# Substitutions in a nanobody against CopC

The target is the copper homeostasis periplasmic binding protein CopC from Phenylobacterium sp.

Target sequence: MSPKLAAVLLTLAASSLGGAAQAHAYLESAAPAVDGMSAPPAEIRITFSEEIVTKFSGLTLKNGAGKKVAVGKPKAGADKSVLIVPVKAKLAPGPYDVEWFCVSADTHRMKGHYRFTVR

Starting nanobody, numbered sequentially along the chain: QVQLVESGGGLVQAGGSLRLSCAASGSIFGIDFMGWYRQAPGKQRELVAVIIDGDIIRYADSVEGRSTISSDNAKNTVYLQLSSLKPEDTAVYYCNALKISLGRPYTEYDYWGQGTQVTVSS

Every structure and outcome here is a computed prediction, with no laboratory measurement behind it.

## Round 1: I57T

Problem: The starting design is our first template, the best design so far. What is the net effect on binding when its CDR2 receives I57T?

Solution: A predicted net gain. Neither isoleucine nor threonine keeps a steady contact with the target here, so the contacts do not explain it. Threonine retains the branched shape and adds a hydroxyl, which may suit a position open to water. I57T joins the template.

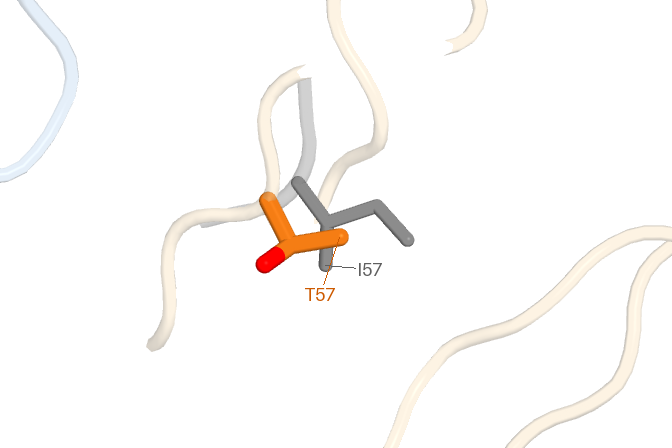
I57T, with the old side chain gray and the new one orange; target residues, blue in close-ups, are too distant to appear. Here and below, any dashes link polar atoms that lie close in one sampled model; some don't hold up in repeat predictions, and the text doesn't count them.

## Round 2: I100E

Problem: Is the I100E variant, altered in CDR3, a stronger binder?

Solution: No, it is predicted to be far weaker. The binder's Ile100 rests against target Met110 and Lys111, whereas glutamate finds no lasting partner, even in that lysine. The nanobody shifts, and new contacts elsewhere, including hydrogen bonds to target Thr107 and Arg109, do not compensate. Methionine and the hydrocarbon stem of lysine offer a greasy surface, which probably suits isoleucine better than a carboxylate. The template keeps Ile100.

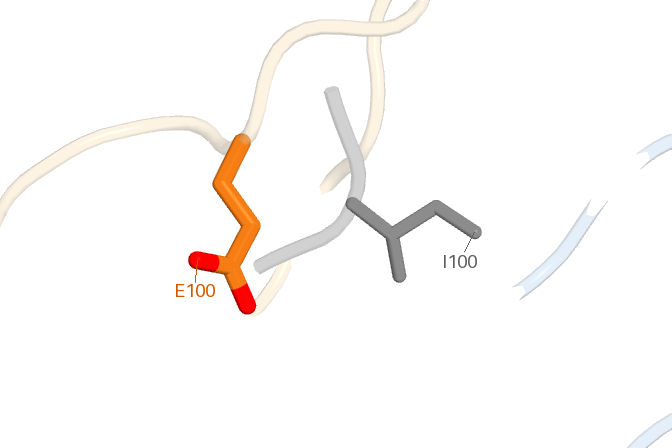
I100E, with the old binder laid onto the new pose and no target residue near enough to draw.

## Round 3: L102D

Problem: Rank L102D, also in CDR3, against the template: which binds more strongly?

Solution: The template, by prediction. Its Leu102 only brushes the target strand from Met110 to His113, and aspartate loses even that. A light nonpolar touch may be worth having, and a short, charged side chain is likely to prefer water. Leu102 stays.

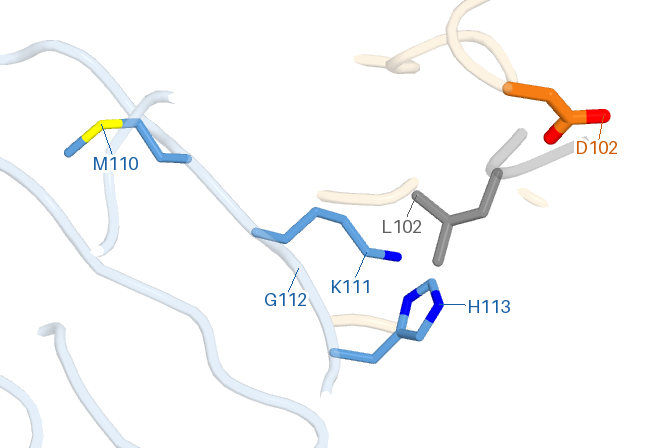
L102D beside target Met110, Lys111, Gly112 and His113.

## Round 4: D53N and E108Q

Problem: D53N in CDR2 and E108Q in CDR3 each turn an acid into its amide. Is the pair positive, negative or null for affinity?

Solution: Positive, according to the prediction. The binder's Asp53 forms a salt bridge with target Lys111, while Asn53 merely grazes target Phe101. At binder position 108, a hydrogen bond to target His24 gives way to one with the backbone of target Arg109.

An amide can donate hydrogen bonds as well as accept them, and costs less to remove from water than a charged group. That may help, but neither substitution is tested alone, so neither gets the credit. Both enter the template.

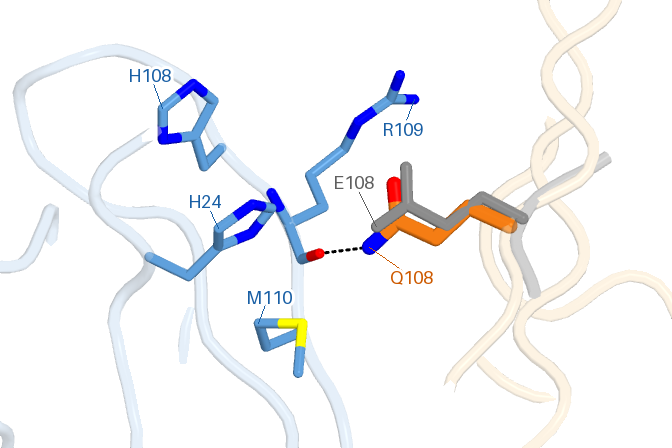
E108Q with target His24, His108, Arg109 and Met110.

## Round 5: F33I

Problem: Is binding enhanced by F33I in CDR1?

Solution: No, predicted binding is greatly diminished. The binder's Phe33 lies against target Arg109, and with isoleucine the nanobody cannot be placed reliably, leaving no new contacts to interpret. A phenyl ring offers a broad, electron-rich face to arginine's flat, positive end. Isoleucine is also hydrophobic but has no such face, which may be the trouble. The template is unchanged.

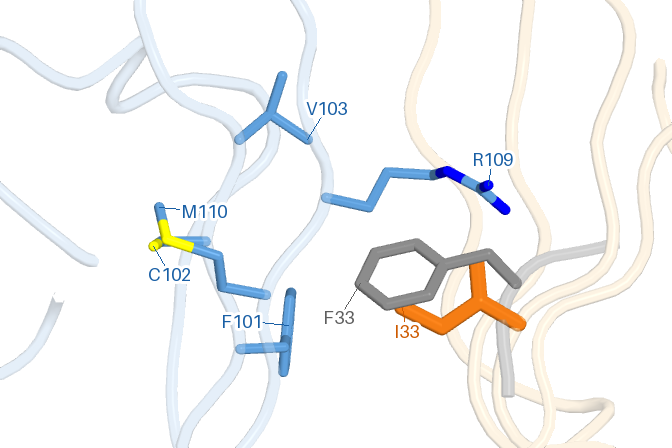
F33I with target Phe101, Cys102, Val103, Arg109 and Met110.

## Round 6: F33V

Problem: What is the net effect when the same position takes valine, giving F33V?

Solution: A large net loss in modelled binding. Again no trustworthy pose emerges. Valine is branched like isoleucine and smaller still, so it presumably cannot replace the ring against target Arg109 either. Hydrophobicity alone seems insufficient, and the template retains Phe33.

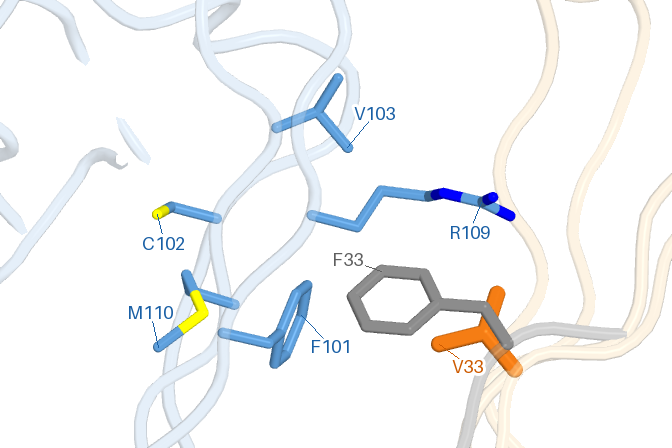
F33V laid onto the earlier design's pose, with target Phe101, Cys102, Val103, Arg109 and Met110.

## Round 7: M34L, Y106G and Y109E

Problem: Combine M34L in CDR1 with Y106G and Y109E in CDR3. Is this a stronger binder?

Solution: Yes, it is predicted to be stronger. The binder's Tyr106 leans on target Met110, and glycine gives up that contact. Binder positions 34 and 109 have no persistent target contact before or after.

The contacts therefore do not account for the gain. Glycine might let the loop settle more comfortably, or the other substitutions might act through the nanobody's own fold, but we cannot separate their effects. All three are carried forward.

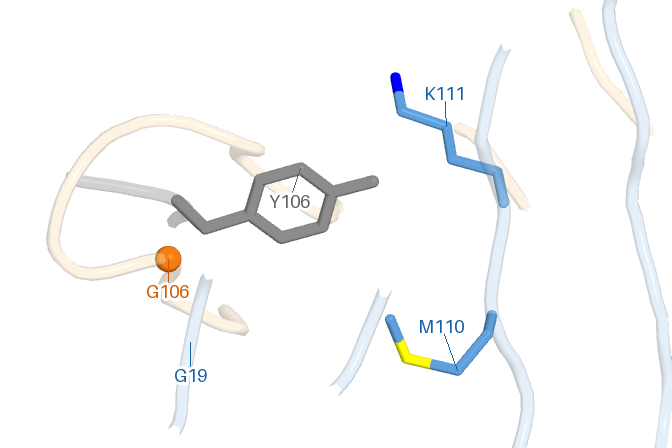
Y106G with target Gly19, Met110 and Lys111.

## Round 8: L98I

Problem: Which binds more strongly, the template or its CDR3 variant L98I?

Solution: The template is expected to bind more strongly. Both side chains sit against target Arg109, so no lost partner explains the difference. Isoleucine has the same atoms as leucine but branches nearer the backbone, and may fit less well beside the arginine. Leu98 remains.

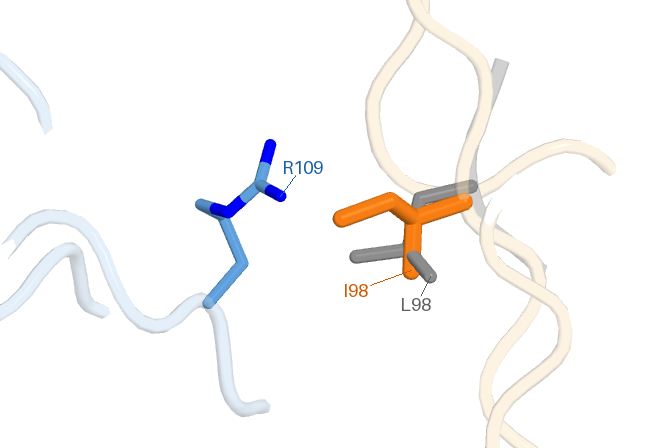
L98I next to target Arg109.

## Round 9: F33H, I100P and Q108H

Problem: How would you rate F33H in CDR1 together with I100P and Q108H in CDR3: positive, negative or null for affinity?

Solution: Strongly negative, as computed. Binder residue 33 moves from target Arg109 to Phe101 and Lys111. The binder's Ile100 packs against target Met110 and Lys111 and makes a backbone hydrogen bond to the latter, but proline, which lacks a backbone NH, scarcely reaches that lysine. Where the binder's Gln108 only skims target Arg109 and Met110, His108 presses on target Lys111 and hydrogen-bonds to its backbone.

The whole pose moves. The binder's Tyr37 trades its hydrogen bond to target Arg109 for one to the Thr107 backbone, and its Arg58 lets go of target Ser57. The new contacts apparently cannot replace the old arrangement, although this round cannot single out a cause. The template stands.

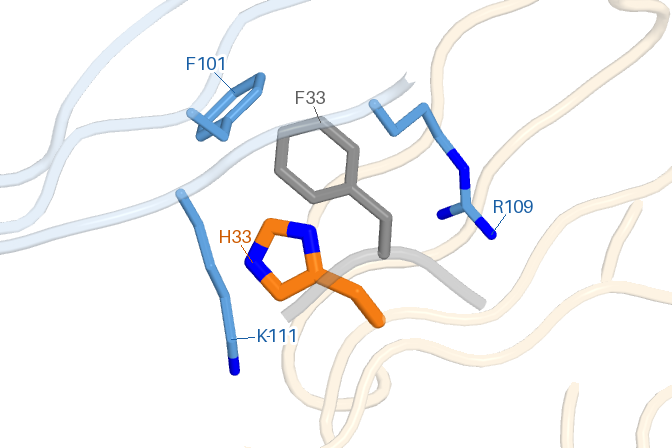
F33H with target Phe101, Arg109 and Lys111, the old binder laid onto the new pose.

## Round 10: I56W, R104K and G106H

Problem: Is binding enhanced by I56W in CDR2 along with R104K and G106H in CDR3?

Solution: No, it is predicted to be diminished. The binder's Trp56 meets target Phe101 as isoleucine does, position 104 stays without a steady partner, and His106 restores a contact with target Met110. Meanwhile the binder's Arg58 gains packing on target Lys55 but loses its hold on Phe101 and the Ser57 backbone. The bulky tryptophan may be displacing this arginine, though the substitution is not isolated. None of the three is kept.

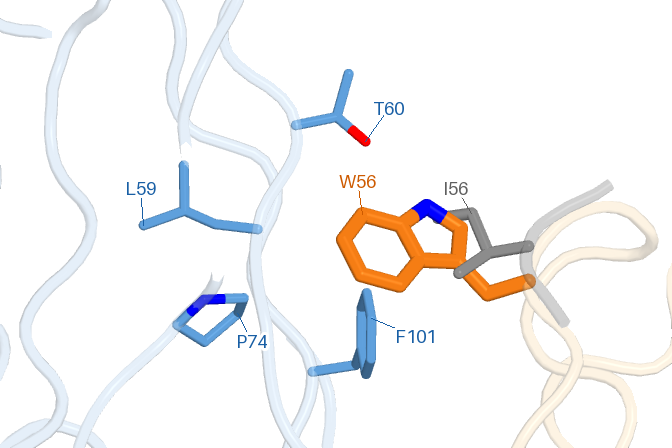
I56W among target Leu59, Thr60, Pro74 and Phe101.

## Round 11: I52Y and I56W

Problem: What is the net effect of placing two aromatics in CDR2, through I52Y and I56W?

Solution: A large predicted loss of binding. Both positions still contact target Phe101, and Trp56 also reaches target Phe56 and Ser57. However, the pose shifts, and the binder's Arg58 loses its hydrogen bonds to the target backbone at Lys55 and Ser57, along with its contact with Phe101.

Both variants containing Trp56 thus disturb Arg58. That suggests crowding, though each carries other substitutions too. The template keeps both isoleucines.

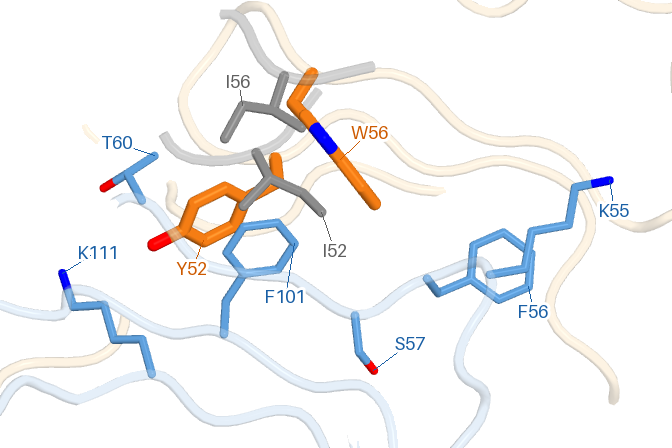
I52Y and I56W with target Lys55, Phe56, Ser57, Thr60, Phe101 and Lys111.

## Round 12: R58P

Problem: Is the CDR2 variant R58P a stronger binder?

Solution: No, it is modelled as weaker. The binder's Arg58 hydrogen-bonds to the backbone of target Lys55 and Ser57 while lying against target Phe56 and Phe101. Proline keeps only the Phe56 contact. It has neither arginine's reach nor its hydrogen-bond donors, which probably explains the loss, and it may also strain the binder's backbone. Arg58 is retained.

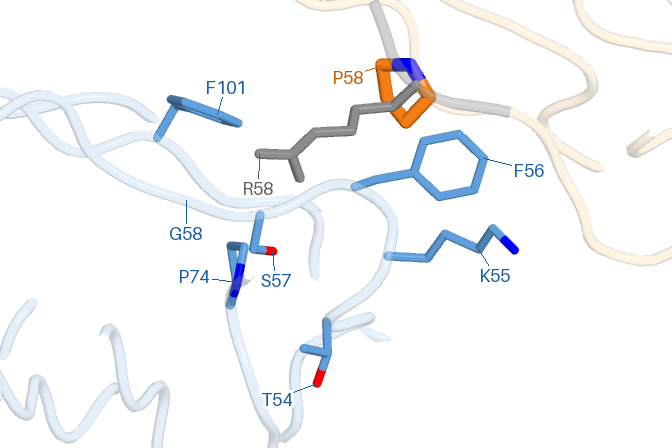
R58P with the target stretch from Thr54 to Gly58, plus Pro74 and Phe101.

## Round 13: D32N, N96G and L98F

Problem: Take D32N in CDR1 with N96G and L98F in CDR3. Which binds more strongly, this variant or the template?

Solution: The template, by a wide predicted margin. Its Asp32 packs against target Lys111 and forms a salt bridge with it, while its Asn96 hydrogen-bonds to target Arg109 and its Leu98 flanks the same arginine. The variant has no dependable pose. Removing a charge, deleting a hydrogen-bonding side chain and enlarging a packing residue could each contribute, and we cannot apportion the loss. The template stays as it is.

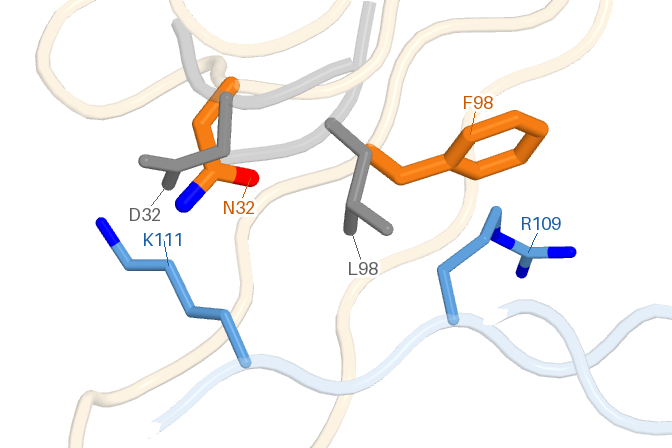
D32N and L98F with target Arg109 and Lys111.

## Round 14: F33H

Problem: Is F33H on its own positive, negative or null for affinity?

Solution: Strongly negative in the prediction. Histidine still lies against target Arg109, and the binder's Ile100 even gains a contact with that arginine, so the contacts alone give no reason. Histidine's ring is smaller and more polar than phenylalanine's, and is probably a poorer partner for a cation. Taken with isoleucine and valine, this suggests the position needs a ring that is both aromatic and nonpolar. Phe33 stays.

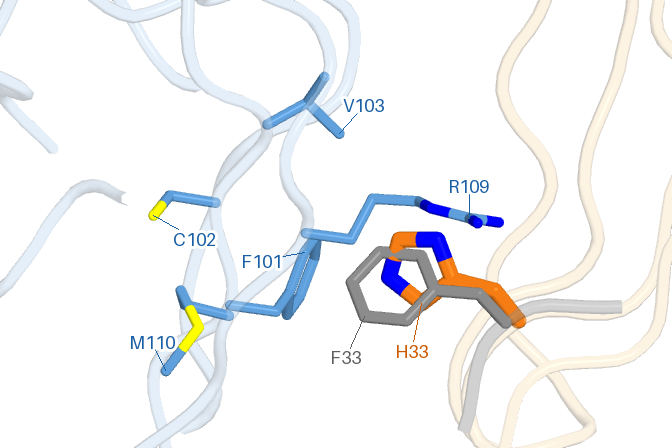
F33H with target Phe101, Cys102, Val103, Arg109 and Met110.

## Round 15: Y59F

Problem: Is binding enhanced by Y59F in CDR2?

Solution: No, predicted binding is essentially unaltered. Either ring makes only glancing contact with target Lys55 and Phe56, so the tyrosine's hydroxyl seems to contribute little. The template keeps Tyr59.

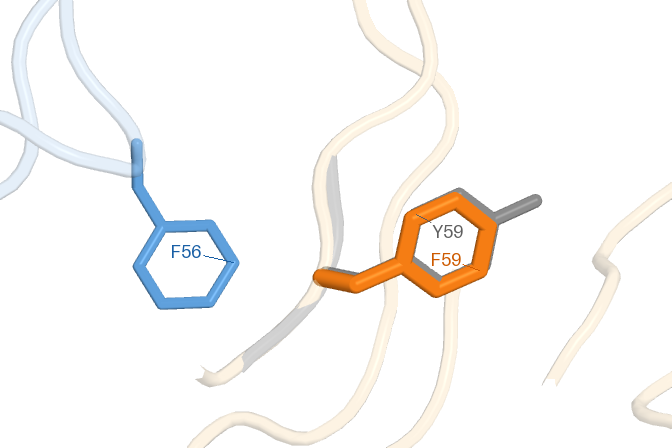
Y59F beside target Phe56.

## What CopC wants from a binder

The best design is the template from round 7, carrying M34L, D53N, I57T, Y106G, E108Q and Y109E. It is predicted to bind far better than the start, and its interface is modelled with confidence.

Final sequence: QVQLVESGGGLVQAGGSLRLSCAASGSIFGIDFLGWYRQAPGKQRELVAVIINGDITRYADSVEGRSTISSDNAKNTVYLQLSSLKPEDTAVYYCNALKISLGRPGTQEDYWGQGTQVTVSS

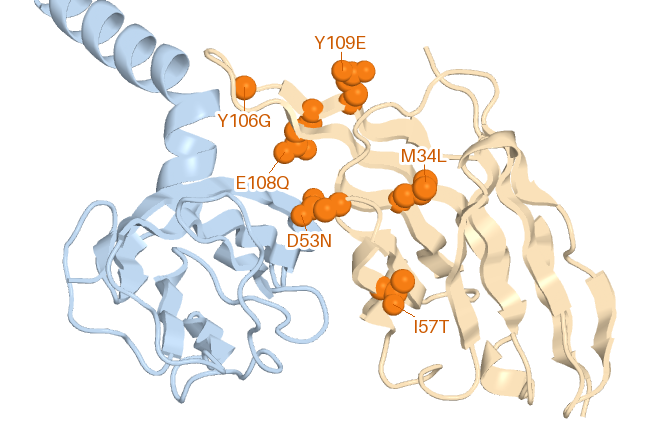
The final complex, with the target pale blue, the binder pale orange and the side chains that differ from the start as orange spheres.

The predictions favor a binder that surrounds target Arg109. The nanobody supplies a phenyl ring from Phe33, packing from Leu98, hydrogen bonds from Tyr37 and Asn96, and a countercharge from Asp110. Further along that strand, target Met110 and Lys111 appear to suit the binder's nonpolar Ile100 and Leu102, with its Asp32 pairing with the lysine's charge.

At target Phe56 and Phe101, the favored design uses modest aliphatic side chains, its Leu47, Val50, Ile52 and Ile56, leaving room for its Arg58 to touch both rings and reach the target backbone. The binder's Asp55 pairs with target Lys68, and its Asp61 and Glu64 with target Lys55, though no round tests these salt bridges.

The predictions argue against replacing the binder's Phe33 with an aliphatic residue or histidine, and against acids at 100 or 102, isoleucine at 98 and proline at 58. Less certainly, they disfavor large aromatics at 52 and 56. They favor preserving these central contacts and varying the positions around them, where all the retained substitutions lie.